Designing a minibinder for a mixed hydrophobic and basic surface

A surface that sets exposed aromatic rings beside arginines and lysines asks two things of a binder: it must cover the rings with nonpolar side chains and meet the charges without burying any unpaired. This is the problem posed by the reverse transcriptase zinc-binding domain-containing protein of carrot, Daucus carota subsp. sativus, represented here by what may be a single domain. All structures and changes in binding come from computational prediction, not from the bench.

The target sequence is MPKCAFFFWLAIKNRLLTKDKMRLFEMQVDPRCVLCNGGLESSHHLFSNCPFFAALRAESPVQFNADWDLCRTGAFFIGNTSRIKKRIGGLFIAVAIYHTWKERNFRIHNVGKHNSPSRVLLRVKEMVRERLFSCNSFKRMAANHPGIIPLLY

The starting 70-residue minibinder is SIALLFVMLDAAILMGYKGKQEPVFEIYEEEKDKEVSEEDKEYFRDMLEDDRDKLDPELVKKIEKLIKKN

The two are predicted to dock like this:
């Protein structure tokens, strides 16, 4: 799956083809967010205000800036947090963005079929664990901080 | 800050290193002149320890420059 970094990059650059942009190109689309049905889809909605994404963000071990436009500048985190938690949090948000976009596309192409936020969260955490447990530097740091491994589950 | 580059590197390696790392190079060019703290250098040292063989050799050279930056 070579797509996570690519979609994260597109999100950072505000280049995902969201419905607000499709309407600027005069495409006839239902502008509603398919993830929540409560708002109009834009990158700001998807990654700031959308209840679907907010449910994923709430499970992060670090508190993220809720304003996606600030996150796009690199200002991801609120408060004072440790380096190892920042490493986990940065990876978590990149993977969460990827899976949010993937679920949005899935629902558009499979009307009436939904993966719940809880199901998507499991996939996000699995990918985060897969990456971090492949890193000897992370495993060494986690061995010295007993509260770190539980944050991944 | 240089946090965008860290996250891009982690995400790129996670997804399997096949094909272009071009988005990572683009973020590097945007971030390279920013201040690099000692905490930032530790992130890059960890990345090279774990993943040198998964990174484009030119990207490794650029990361090494960031670590040596005064």
């Amino acid at each position: 799956m070579p797509k996570c970094a690519f979609f994260f990059w597109l999100a950072i650059k505000n280049r995902l083809l969201t419905k607000d942009k499709m309407r600027l190109f005069e495409m006839q689309v239902d502008p509603r967010c398919v993830l929540c049905n409560g708002g109009l889809e834009s990158s700001h909605h998807l990654f700031s205000n959308c209840p679907f994404f907010a449910a994923l963000r709430a499970e992060s071990p670090v508190q993220f800036n809720a304003d996606w436009d600030l996150c796009r500048t690199g200002a991801f985190f609120i408060g004072n947090t440790s380096r190892i938690k920042k490493r986990i949090g940065g990876l978590f948000i990149a993977v969460a963005i990827y899976h949010t976009w993937k679920e949005r596309n899935f629902r558009i192409h499979n009307v009436g079929k939904h993966n719940s936020p809880s199901r998507v969260l499991l996939r996000v955490k699995e990918m985060v664990r897969e990456r971090l447990f492949s890193c000897n530097s992370f495993k060494r740091m986690a061995a010295n901080h007993p509260g770190i491994i539980p944050l991944l589950y | 800050s240089i946090a965008l580059l860290f996250v891009m590197l982690d995400a790129a390696i996670l997804m399997g290193y096949k094909g272009k790392q071009e988005p990572v190079f683009e973020i590097y060019e945007e971030e390279k002149d920013k201040e690099v703290s000692e905490e930032d250098k530790e992130y890059f040292r960890d990345m090279l320890e774990d993943d040198r063989d998964k990174l484009d050799p030119e990207l490794v050279k650029k990361i090494e420059k960031l670590i040596k930056k005064n």

The binder's first helix lies across target F8, G90 and L91, its second rests against target W9, and its third presents acidic side chains to target K86, R83, R131 and R140. Each candidate is made from the running best, initially this design, and compared with it.

The first candidate combines V7F and Q21L. Binder V7, in the first helix, touches target F8 and G90, while the loop residue Q21 has no steady partner. On this prediction, the pair would make binding stronger, and both are kept. F7 meets target F77 and G90, and L21 reaches target P2. Either could add buried nonpolar surface.

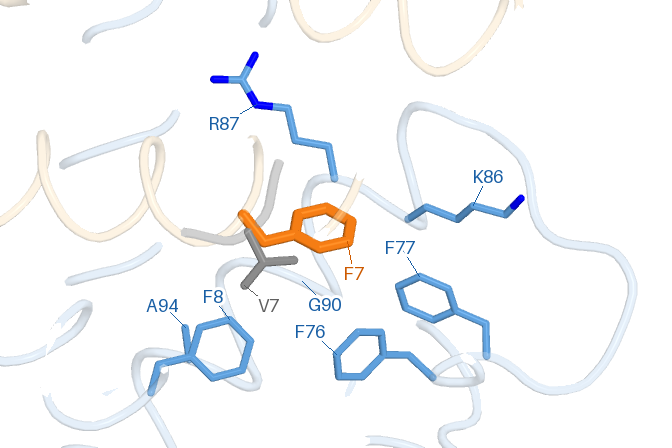
V7F near target F8, F76, F77 and G90, with the old side chain gray, the new one orange and target residues blue. Throughout, dashed lines are the polar contacts of just the one model drawn; a bond that most other predictions lack is treated as absent in the text.

I27E alters a second-helix residue that leans on target W9. Following this substitution, the binder is expected to bind far less tightly, and no reliable complex emerges. A carboxylate is probably a poor cover for the tryptophan ring.

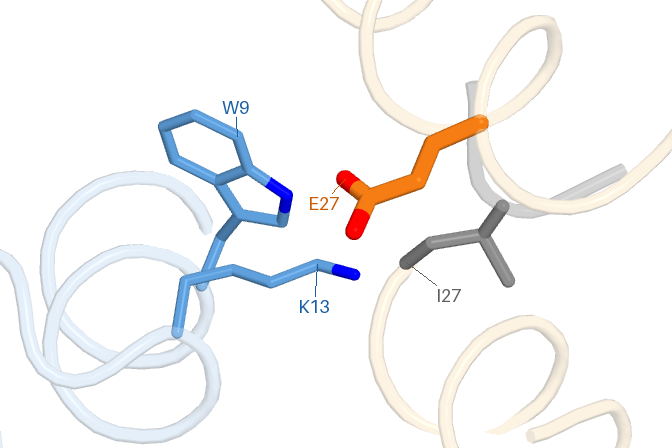
I27E, overlaid on the earlier pose, with target W9 and K13.

L14F and D51F come together. Binder L14 lies against target M127 and R131, and D51, in the third helix, forms a salt bridge with that arginine. The pair severely compromises predicted affinity. The model cannot place the binder with confidence; lost charge pairing and added bulk are both plausible causes.

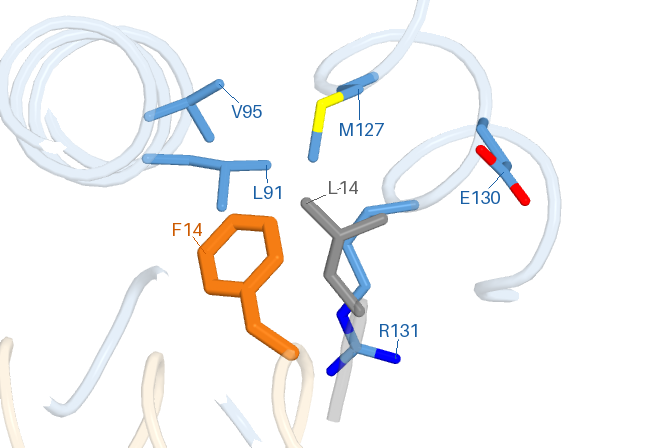
L14F, overlaid on the earlier pose, with target L91, M127 and R131.

M8Q accompanies D51Q, replacing the methionine against target F8 and W9 and the aspartate paired with target R131. Modelled binding worsens sharply, with no dependable pose. One amide brings polarity to an aromatic patch and the other removes a charge, and either might be responsible.

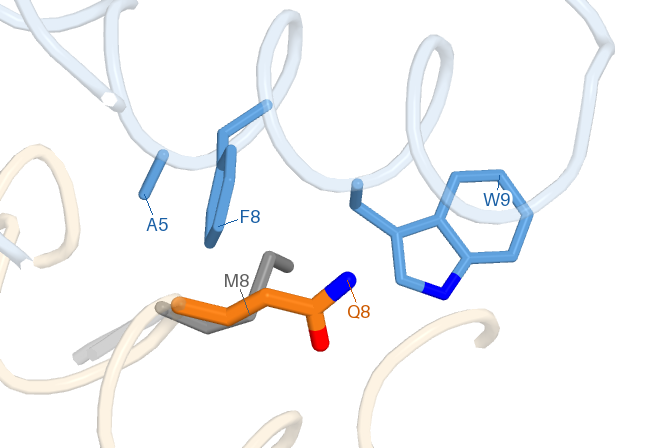
M8Q with target A5, F8 and W9.

E42A and K54P both fall in the third helix, where E42 touches target R83 and K54 sits near the like charge of target R131. Per the model, binding moves far downward, and the complex is uncertain. Proline may disrupt the helix, outweighing any relief of repulsion, although the loss of E42 could also matter.

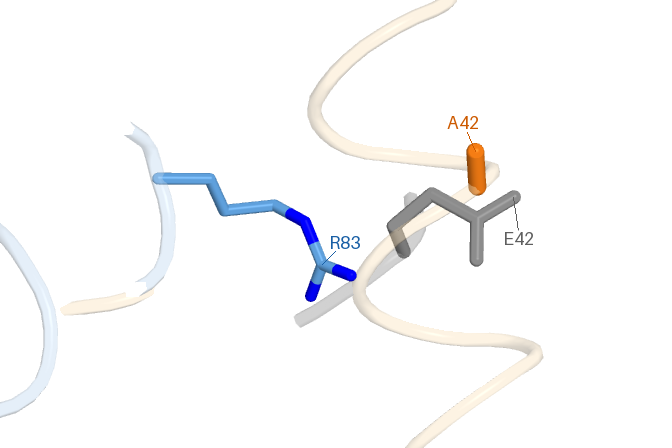
E42A, overlaid on the earlier pose, beside target R83.

L14F returns with E42L, changing the residues that meet target M127 and R131 and target R83, respectively. On this prediction, binding would be much weaker. F14 keeps its neighbours and adds target E130, and L42 still touches target R83, but binder D10 loses target L91. The ring may displace the first helix slightly, though these contacts hardly explain so large a decline.

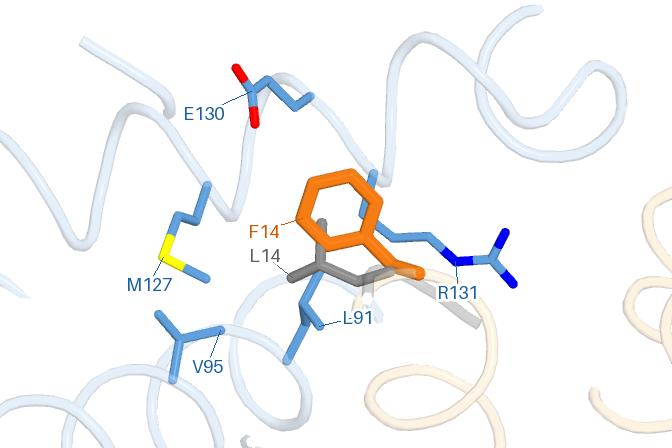
L14F with target L91, M127, E130 and R131.

I13D and L14R replace adjacent first-helix residues that flank target R131, with L14 also touching target M127. Following these substitutions, the binder is predicted to bind far less tightly, and its placement is unresolved. Charges probably cannot replace this nonpolar cover, and R14 would also face another arginine.

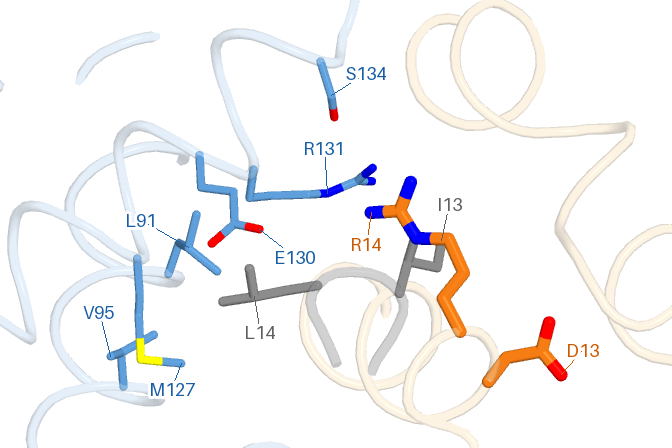
I13D and L14R, overlaid on the earlier pose, with target M127, E130 and R131.

D10E lengthens a first-helix residue that bridges target R87 and R131 and touches target L91. The substitution compromises predicted affinity. Both salt bridges survive, but a backbone hydrogen bond with target R131 disappears, and target R87 exchanges contact with binder Y43 for a salt bridge with binder D46. Reach, as well as charge, appears to matter here.

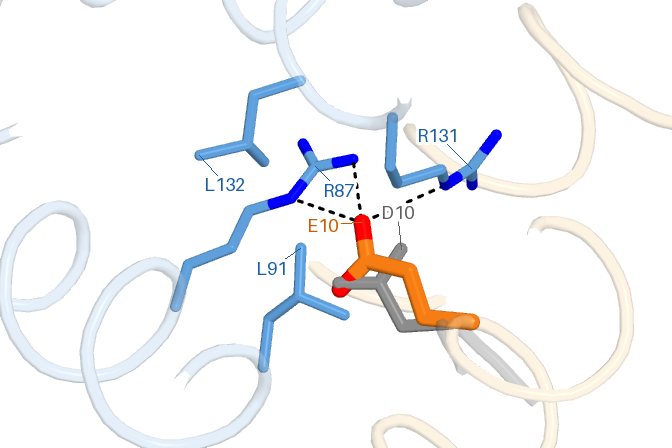
D10E with target R87, L91 and R131.

D46A and D51W replace third-helix aspartates paired with target R83 and R131, respectively; D46 also touches target S137. Computed binding worsens greatly, and no convincing pose remains. Stripping acids from such a basic face is a likely cause, perhaps compounded by the bulk of tryptophan.

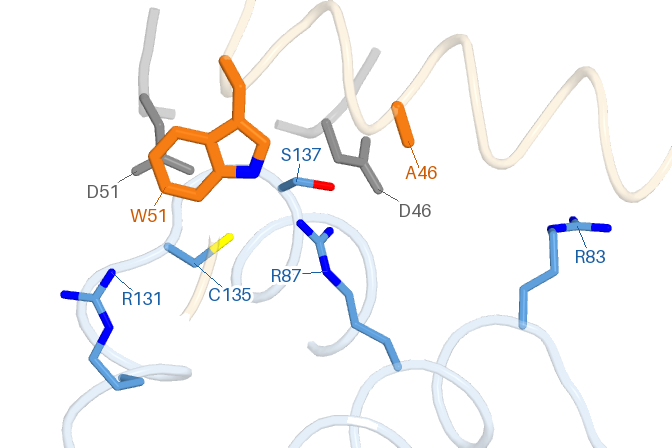
D46A and D51W with target R83, R131 and S137.

E30Q is paired with D50E. Binder E30 forms a salt bridge with target K13, while D50 touches target C135 and hydrogen-bonds to S137 and the backbone of N136 and S137. Per the model, binding moves steeply downward. The pose shifts, Q30 only grazes target K13, and E50 trades those hydrogen bonds for a salt bridge with target R140. The shorter aspartate may fit the backbone better, but the lost lysine pairing could contribute too.

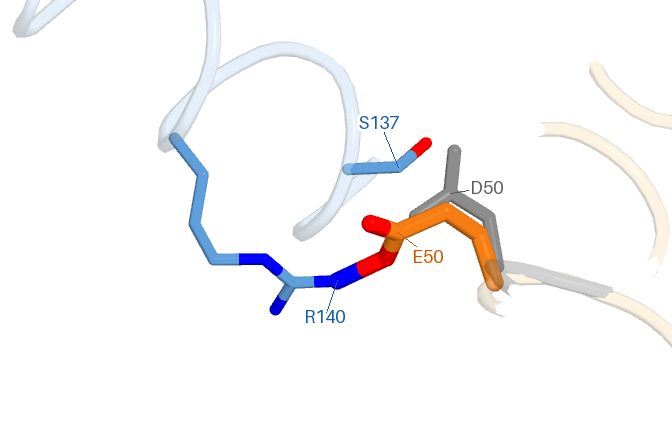
D50E with target S137 and R140, the old binder overlaid on the new pose.

Y17E and V24A change a loop tyrosine touching target P2 and a second-helix valine with no lasting target contact. On this prediction, they would make binding stronger, and both are carried forward. E17 meets target K3 and hydrogen-bonds to the backbone of C4 and A5, while A24 stays out of contact. Carboxylates suit the exposed amides at a helix start, which may explain the gain, although V24A is not tested separately.

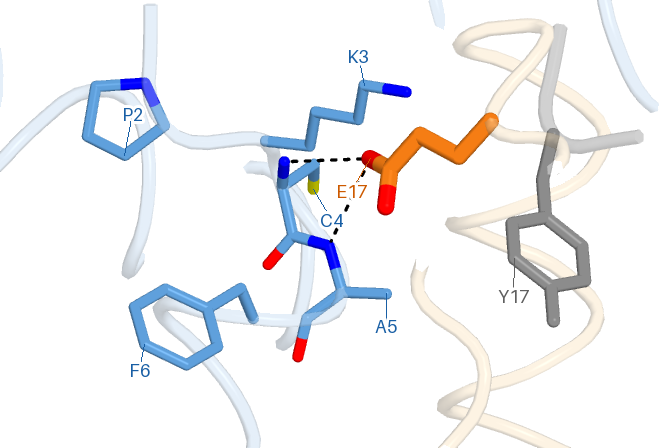
Y17E with target P2, K3, C4 and A5.

D10Y and A12P alter the first helix, replacing the bridge to target R87 and R131 and an alanine that grazes target A5. The resulting binder is expected to bind far less tightly. The pose shifts, Y10 meets target A5 and L91 without the salt bridges, and P12 makes no steady contact. Lost charge pairing and a distorted helix may both contribute.

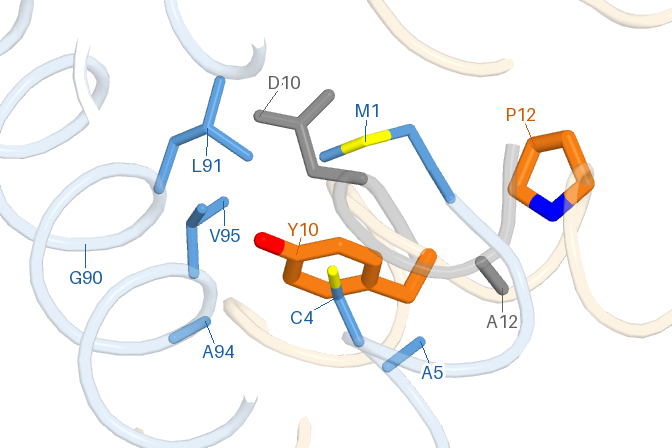
D10Y and A12P with target A5, G90 and L91.

A11M comes with the reversion E17Y. Binder A11 lightly brushes target C4, A5, L91 and A94, and E17 engages target K3 and the adjoining backbone. The pair leaves predicted affinity about the same and is not adopted. In a shifted pose, M11 reaches target F8, R87 and G90, and Y17 lies against target P2 and A5. New packing may offset the lost hydrogen bonds.

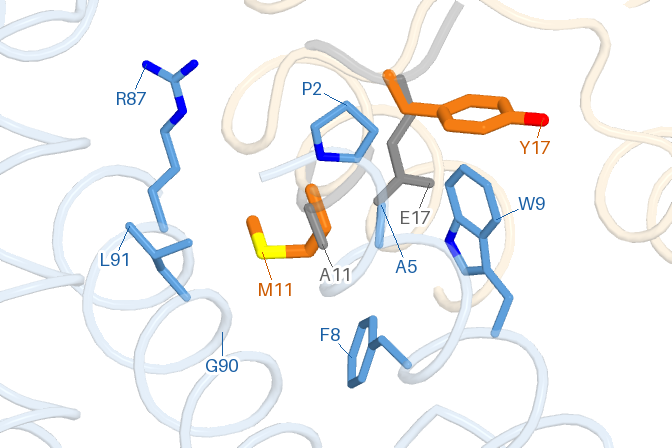
A11M and E17Y with target P2, A5, F8, R87 and G90, the old binder overlaid on the new pose.

F7I revisits a residue that now touches target F8, F76, F77 and G90. Modelled binding improves, and the substitution is retained. I7 gives up target F77 but keeps the others, while binder A11 settles against target A5. A more compact hydrophobe may let the helix seat more closely.

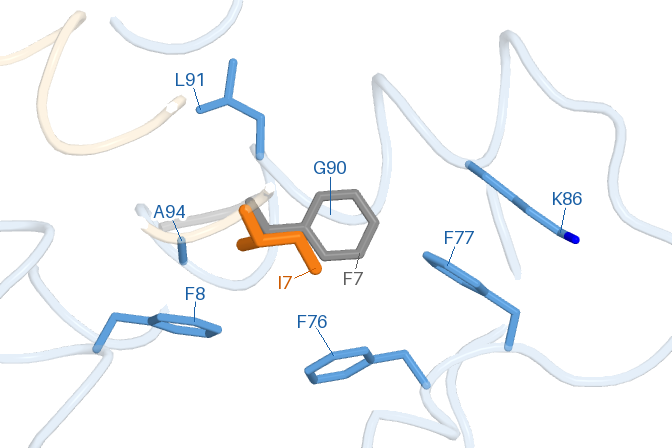
F7I with target F8, F76, F77 and G90.

A3F and E39L replace a first-helix alanine with no steady contact and a third-helix glutamate that touches target R83 and pairs with K86. Per the model, binding moves upward, and both enter the running best. F3 covers target F77, K86 and G90, and L39 stays against target R83. Binder D40 takes over the salt bridge to target K86, and binder Y43 gains contact with that lysine and the backbone of target R87. The pair seems to add packing while preserving charge compensation.

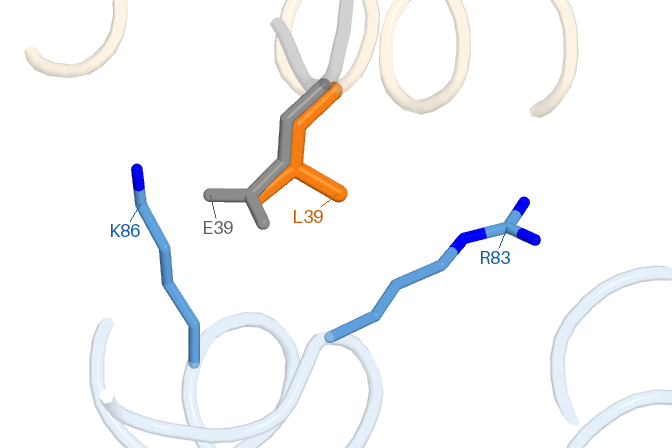
E39L with target R83 and K86.

E42Q and D51R change acids that now pair with target R83 and R131, respectively. On this prediction, binding would be far weaker. Q42 scarcely reaches target R83, and R51, despite a hydrogen bond to the backbone of target S134, sits close to target R131. Lost attraction and new repulsion probably act together.

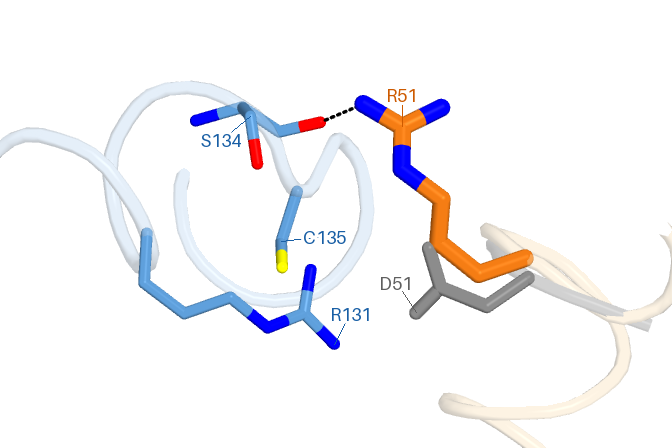
D51R with target R131, S134 and C135.

A12V enlarges the first-helix alanine that grazes target A5. Following it, the binder is expected to bind less tightly. V12 makes fuller contact with that residue, but binder M8 loses target F8, M15 loses target Y98, and Y43 loses its hydrogen bond to target R87. The branched side chain may wedge the surfaces apart.

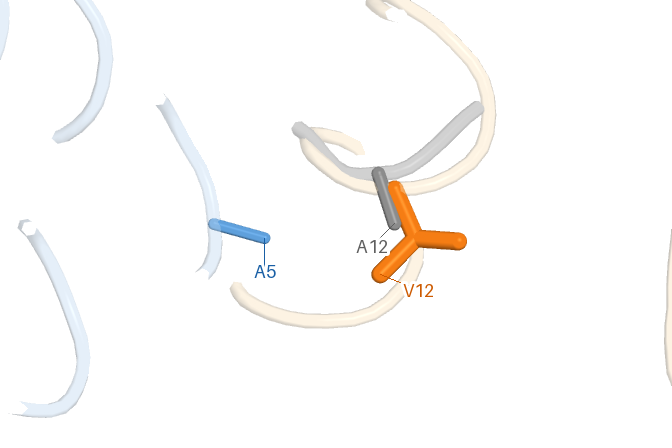
A12V beside target A5.

D46E and D51G replace the aspartates paired with target R83 and R131. Together they compromise predicted affinity. E46 keeps its contacts with target R83 and S137, whereas G51 has none that persist. The missing salt bridge is a plausible cause, though the longer glutamate cannot be excluded.

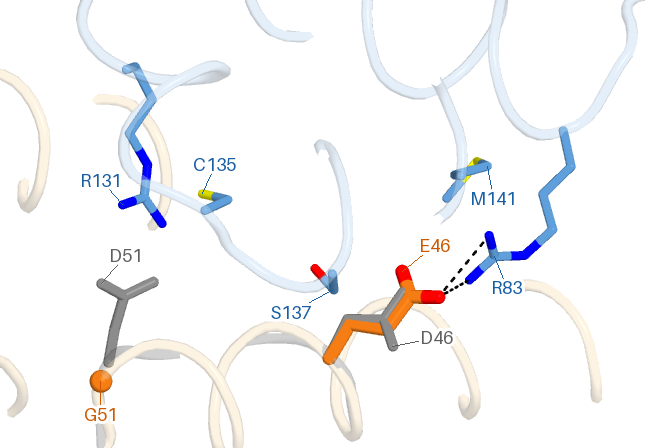
D46E and D51G with target R83, R131 and S137.

The best design overall carries A3F, V7I, Y17E, Q21L, V24A and E39L. It is predicted to bind far better than the starting design, through a confidently modelled interface.

Its sequence is SIFLLFIMLDAAILMGEKGKLEPAFEIYEEEKDKEVSELDKEYFRDMLEDDRDKLDPELVKKIEKLIKKN

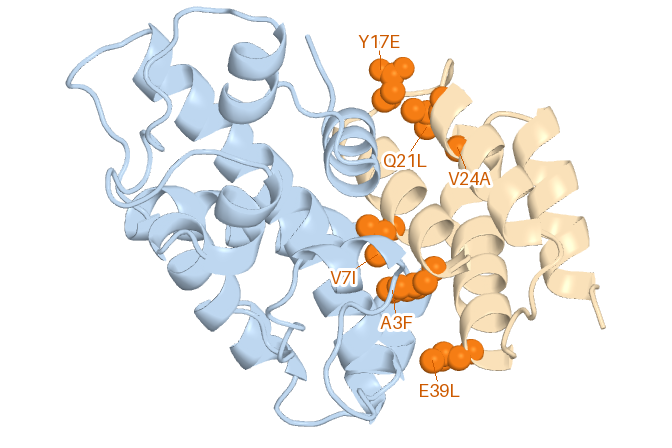
The final complex, with the target pale blue, the binder pale orange and side chains that differ from the start as orange spheres.

The predictions favor nonpolar cover for the target's aromatic patch, formed by F8, W9, F76 and F77. Binder F3, L4, I7, M8 and I27 supply it, with isoleucine preferred to phenylalanine at position 7 and to glutamate at 27. Binder L14 lies against target M127 and R131, and position 12 is best kept small. For the basic surface, they favor aspartate at binder position 10, between target R87 and R131, and retention of D51 beside target R131, E42 and D46 beside target R83, and D50 against target N136 and S137. Binder E17 near target K3 and D40 against target K86 complete the arrangement. Apart from D10, these acids are supported only by paired substitutions or modelled contacts, so their individual importance is less certain. The predictions argue against proline in the helices, charge against target W9, bulk or positive charge beside target R131, and lengthening an aspartate that already reaches its partners.